Design review of a minibinder against a MerR family regulator

The target was a MerR family DNA-binding transcriptional regulator from Actinomycetes, possibly just one domain of it: MSVYTPAEVVEETGFTLDTLRYYEKIGLLEPVRRNAAGQRRFSDEHLSWLGMVRCLRDTGMPIAQMLRFAELTRAGDHTIPDRIKLLQEHERQVEAQINNLAERRRYIQNKISYYRSVL

The starting design was a 94-residue minibinder: GVDYDGVDYDDNDAVDELVEEIVAALFAEGPSDEDEFAEIIIPYHSPLVKAYESWVPSTPSGSLSAGAIELRADEIADRFMDRALAEYARRAAQ

Modelled complex:
């Protein structure tokens, strides 16, 4: 039932207004209704969805994959198995990134240890 | 770079001329795929919207409501995004 101004959405989600306009334009964000004065008014559903988009983007999901996820969500509950598969693939990519960083961190730790031993 | 000054932002023909300059500058960077295009399109339209918002206080229409300013800023941004998206699609088809 809550209605949010563009400034409130920017504050809550960390996306810029320019990003929100682009997301609406390409269909990643559902169309945002305007009040009688022409101002955009966002819903709780918009905010919840942008929280998901924030997570997916920050973990490196490609824009095309995010758009596919948005299409599945709009199509209704029958697509939930497909959404799970899409998210599982992304989770595997994130896990690979975590493992890669863990290896690089270990390398750096070993180098620090070596330099300490020759002081 | 693109000169945002001296543009009559109430004149769609003037805005469209500016948009063509911005689109040309964007594609001079040569985005290679949809993700790279997405990363570039946002910083390219931000100065356009900011230029309009800075221009509004210096015009007879500077007494417009916040909602009217938002609506025109969105229209200007849409003109750019429509043109940039169309150009990306045209190049991808080649």

The site combined an exposed aromatic ring, a nonpolar patch and a cluster of positive charges. On the binder's second helix, A38, I41 and I42 gathered around target Y22, E34 and D35 lay against the target's P62 and I63 patch, and H45 and S46 hydrogen-bonded to target D18. On the third helix, D74 formed salt bridges with target R21, R34 and R40, D82 paired with target K25, and M81 lay across target R21, Y22 and K25.

All structures and effects on binding described here were computed, and none was measured. Each step made one swap in the working design, the best sequence up to that point.

The first step, M to F at position 81, left predicted binding about the same. The ring covered target R21, Y22 and K25 just as methionine had, suggesting that either large nonpolar side chain could fill this space. Methionine stayed.

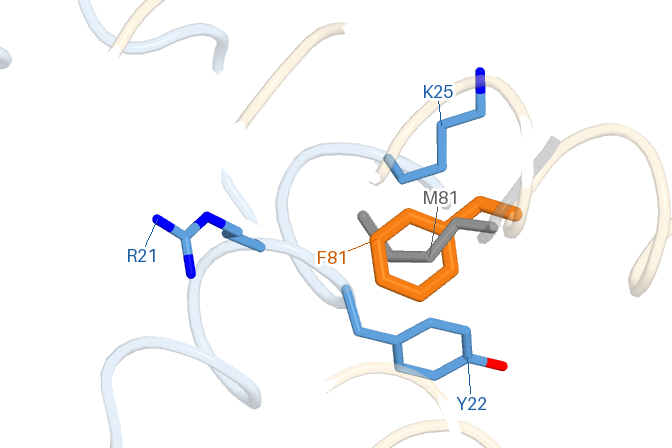
M to F at binder position 81 beside target R21, Y22 and K25, with the old side chain gray, the new one orange and target residues blue. These views use one predicted model apiece and draw its polar contacts as dashes; the text counts only contacts that most of the models share.

With D to L at position 78, the design was predicted to bind more weakly. The aspartate, on the third helix, had only grazed target K25, and the leucine variant could not be placed reliably on the target. Removing a negative charge near that lysine may have been the cost. The swap was dropped.

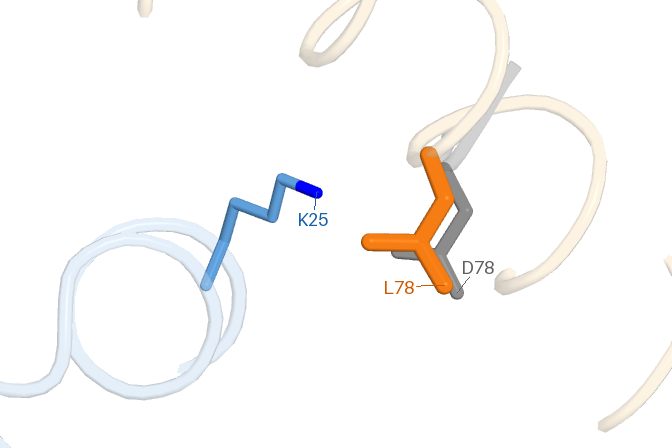
D to L at binder position 78, with target K25.

Changing S to R at position 32 made no real difference to predicted binding. Neither residue at this loop position kept up a contact with the target, and serine remained.

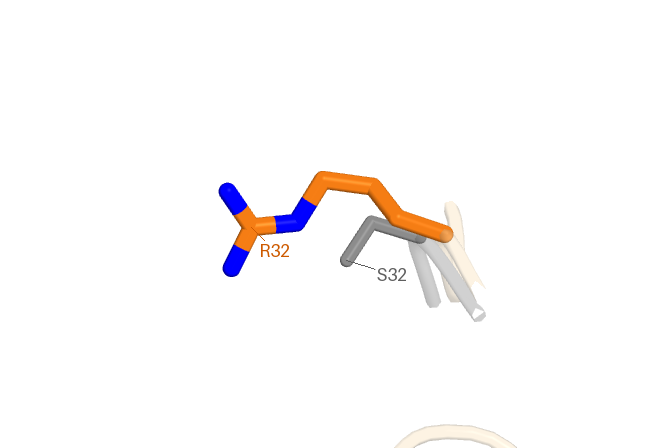
S to R at binder position 32, with no target residue near enough to draw.

D to W at position 35 weakened predicted binding and was set aside. The aspartate had rested against target P62 and I63 and hydrogen-bonded to the I63 backbone. With tryptophan, the model found no dependable arrangement of the complex. The bulky ring probably fitted poorly, and it could not accept a hydrogen bond as the carboxylate could.

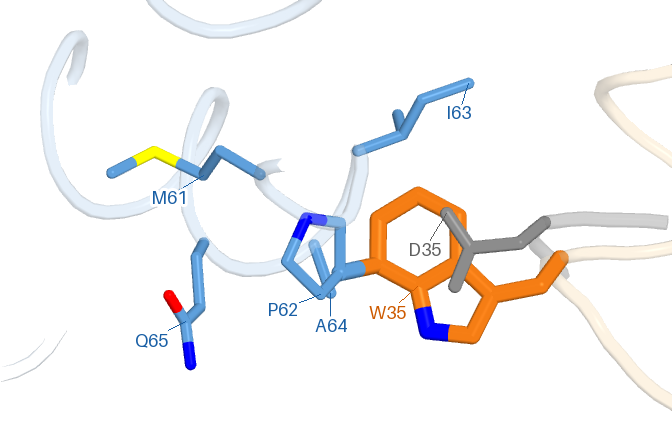
D to W at binder position 35, with target M61, P62, I63, A64 and Q65.

After S to A at position 46, binding was expected to be about as tight as before. Alanine still touched target D18 but gave up serine's hydrogen bond to it, so that bond appeared to contribute little. The working design kept serine.

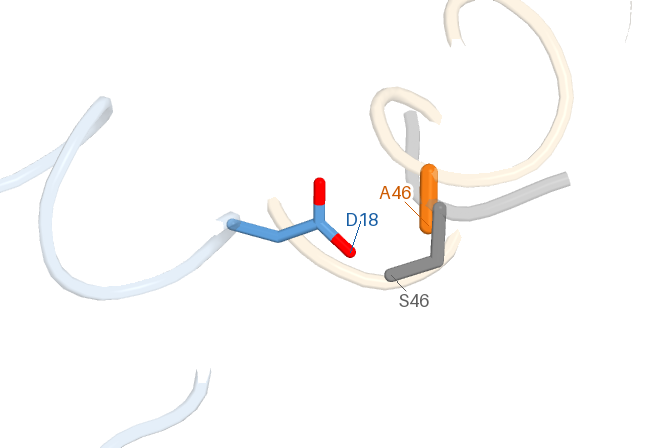
S to A at binder position 46, with target D18.

The design carrying P to S at position 43 was predicted to bind far more tightly, and it became the working design. Neither residue had a lasting target contact, but the interface shifted elsewhere. Binder D78 gained salt bridges to target R21 and K25, and D74 settled against R21, while S46 lost its bond to target D18. Proline lacks the backbone NH needed for regular helical hydrogen bonding, so removing it from the second helix plausibly let the binder seat itself better.

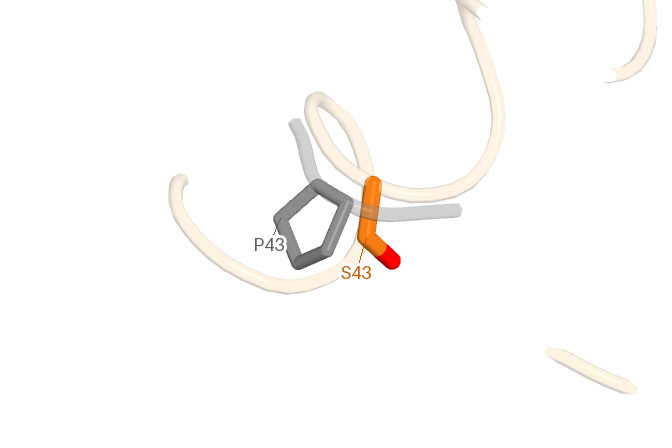
P to S at binder position 43, with no target residue near enough to draw.

Next came E to L at position 39, which was predicted to bind far more weakly. The glutamate had only brushed target R57, and leucine made no consistent contact. Binder D78 lost its salt bridges and D74 its snug fit against target R21, although the S46 bond returned. Longer-range attraction to the positive target may have mattered, but glutamate's own faint contact did not explain so large a drop. E39 was retained.

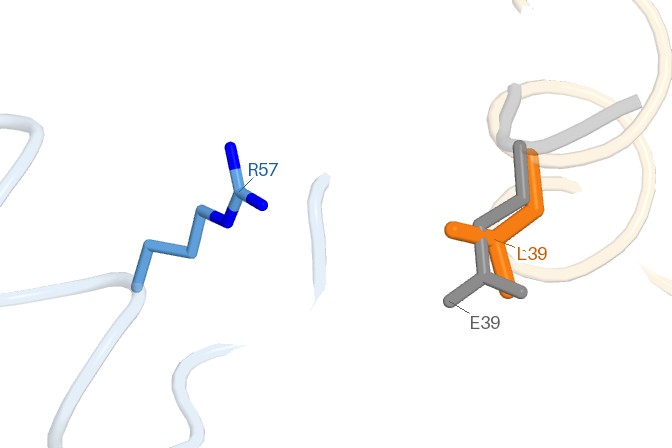
E to L at binder position 39, with target R57.

E to S at position 34 also brought a large loss in predicted binding and was discarded. Glutamate had lain against target I63, whereas the shorter serine only skimmed I63 and A64. Binder D78 lost its bridge to target R21, and added contacts from D78 and L85 to target K25, along with the restored S46 bond, did not compensate. Glutamate's length, its charge or both seemed to matter here.

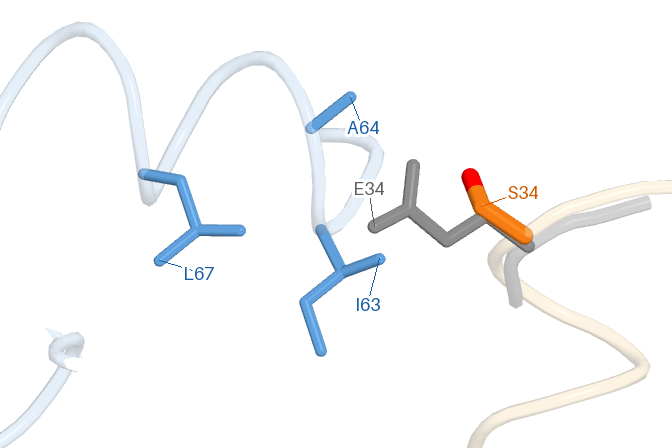
E to S at binder position 34, with target I63, A64 and L67.

Swapping D to S at position 78 gave a design predicted to bind more weakly. A hydrogen bond to target K25 replaced the salt bridges to R21 and K25. Binder H45 and D74 also eased away from R21, although V49 moved against it and the S46 and L85 contacts came back. Since both nonpolar leucine and polar serine had fallen short, the negative charge was the likely requirement. Aspartate stayed.

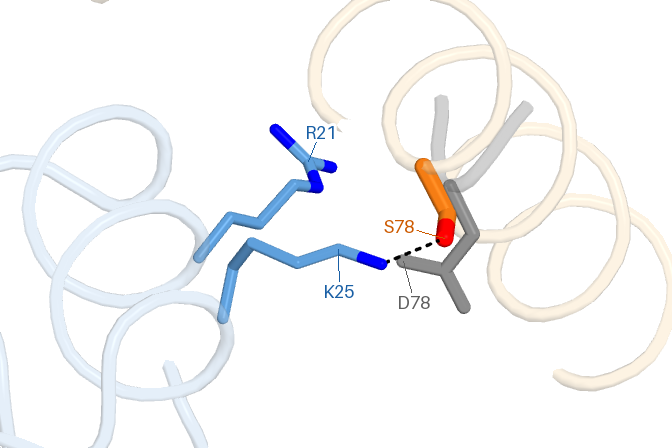
D to S at binder position 78, with target R21 and K25.

With H to M at position 45, the binder was predicted to bind more tightly, and the swap joined S43 in the working design. Histidine had touched target D18 and R21 and hydrogen-bonded to D18. Methionine kept contact with both without that bond, perhaps because its flexible chain fitted their nonpolar stretches better. Binder S46 regained its bond to D18 and L85 met target K25, while D78 lost its bridge to R21 and D74 its close fit there. That particular bridge therefore seemed dispensable.

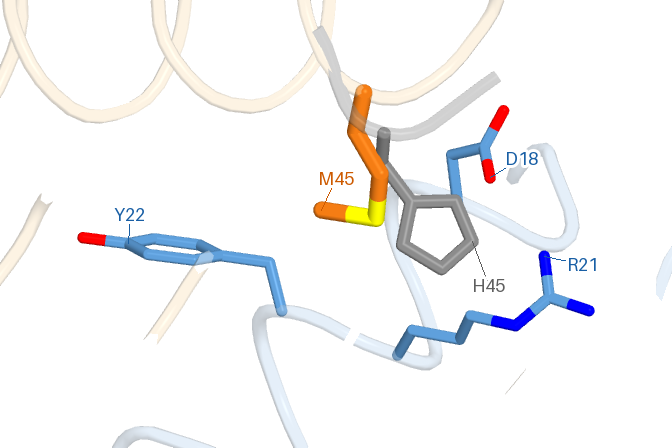
H to M at binder position 45, with target D18, R21 and Y22.

Predicted binding held roughly steady after L to E at position 71. Leucine had leaned on target R34, while glutamate touched G38 instead and formed no salt bridge. Merely placing an acid near an arginine was apparently not enough, and leucine was kept.

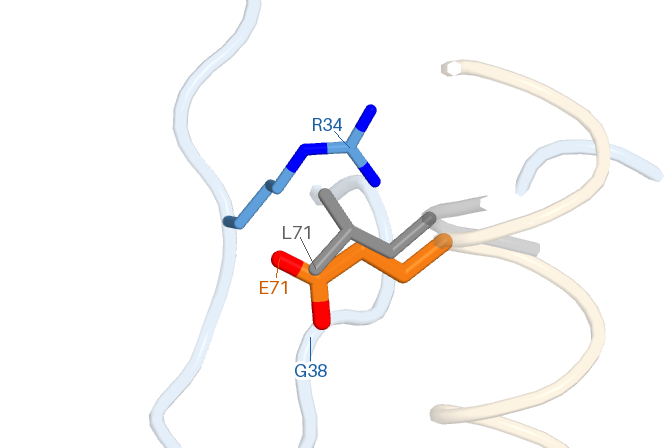
L to E at binder position 71, with target R34 and G38.

A to G at position 66 was likewise neutral for predicted binding. Alanine's glancing contact with target Q39 disappeared, and binder L71 picked up target G38. The methyl group seemed to matter little, and the swap was not adopted.

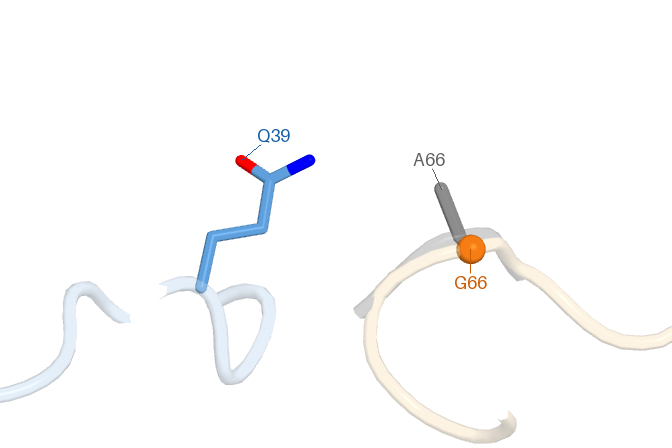
A to G at binder position 66, with target Q39.

For S to K at position 65, the prediction was for neither tighter nor weaker binding. This loop serine had just reached target A37, and lysine found no stable partner. The working design did not change.

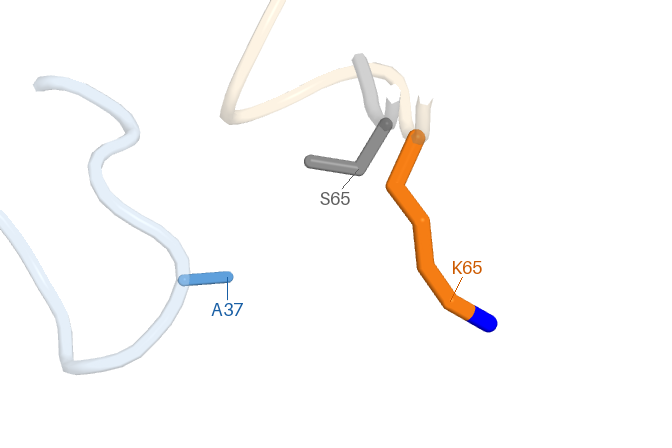
S to K at binder position 65, with target A37.

Replacing D with N at position 33 had little effect on predicted binding. Neither side chain engaged the target from this loop, so the charge seemed unimportant here, unlike at position 78. Aspartate was left in place.

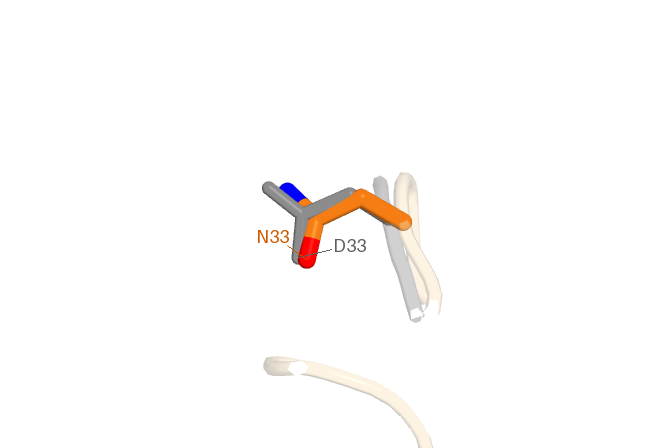
D to N at binder position 33, with no target residue near enough to draw.

The variant with M to I at position 81 was predicted to bind more weakly and went no further. Isoleucine still met target Y22 and K25 but no longer reached R21, and binder L85 lost touch with K25. Methionine and phenylalanine had each spanned the whole patch, which suggested that the shorter, branched isoleucine lacked the reach.

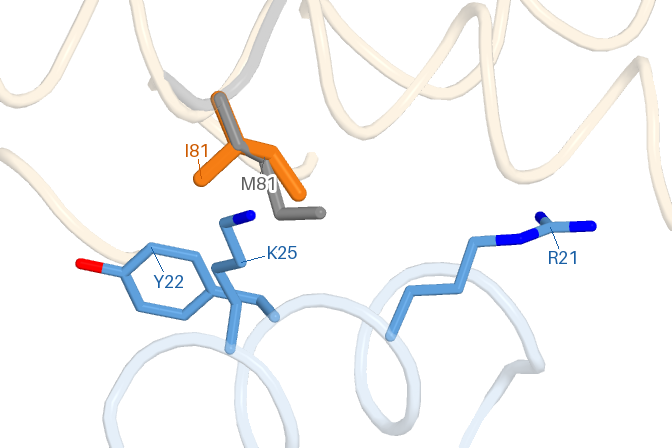
M to I at binder position 81, with target R21, Y22 and K25.

E to Y at position 53 left expected binding essentially unchanged. Neither residue, farther along the second helix, held a contact with the target, and glutamate stayed.

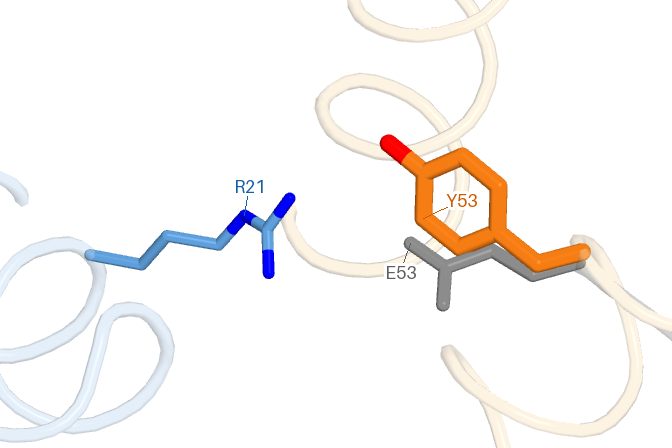
E to Y at binder position 53, with target R21.

The best design carried P to S at position 43 and H to M at position 45. It had a confidently modelled interface and was predicted to bind far more tightly than the start: GVDYDGVDYDDNDAVDELVEEIVAALFAEGPSDEDEFAEIIISYMSPLVKAYESWVPSTPSGSLSAGAIELRADEIADRFMDRALAEYARRAAQ

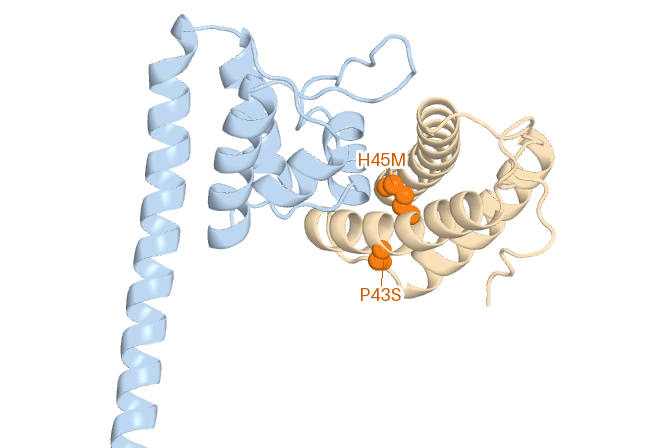
The whole final complex, with the target pale blue, the binder pale orange and the side chains that differ from the start as orange spheres.

For this target, the predictions favored a second helix with serine rather than proline at binder position 43, and nonpolar side chains with reach at the interface: methionine at 45 against target D18 and R21, and methionine or phenylalanine, rather than isoleucine, at 81 across target R21, Y22 and K25. Binder A38, I41 and I42 supplied nonpolar cover for target Y22, though they were never varied.

The predictions also favored acidic side chains facing the target's positive cluster. Binder D78 outperformed its neutral replacements, while the untested D74 and D82 held salt bridges in both the starting and final models. E34 and D35 by target I63, and E39 near target R57, were worth keeping, with serine at 34, tryptophan at 35 and leucine at 39 the swaps to avoid. Binder positions 32, 33, 46, 53, 65, 66 and 71 each tolerated the one alternative tried, with no predicted gain.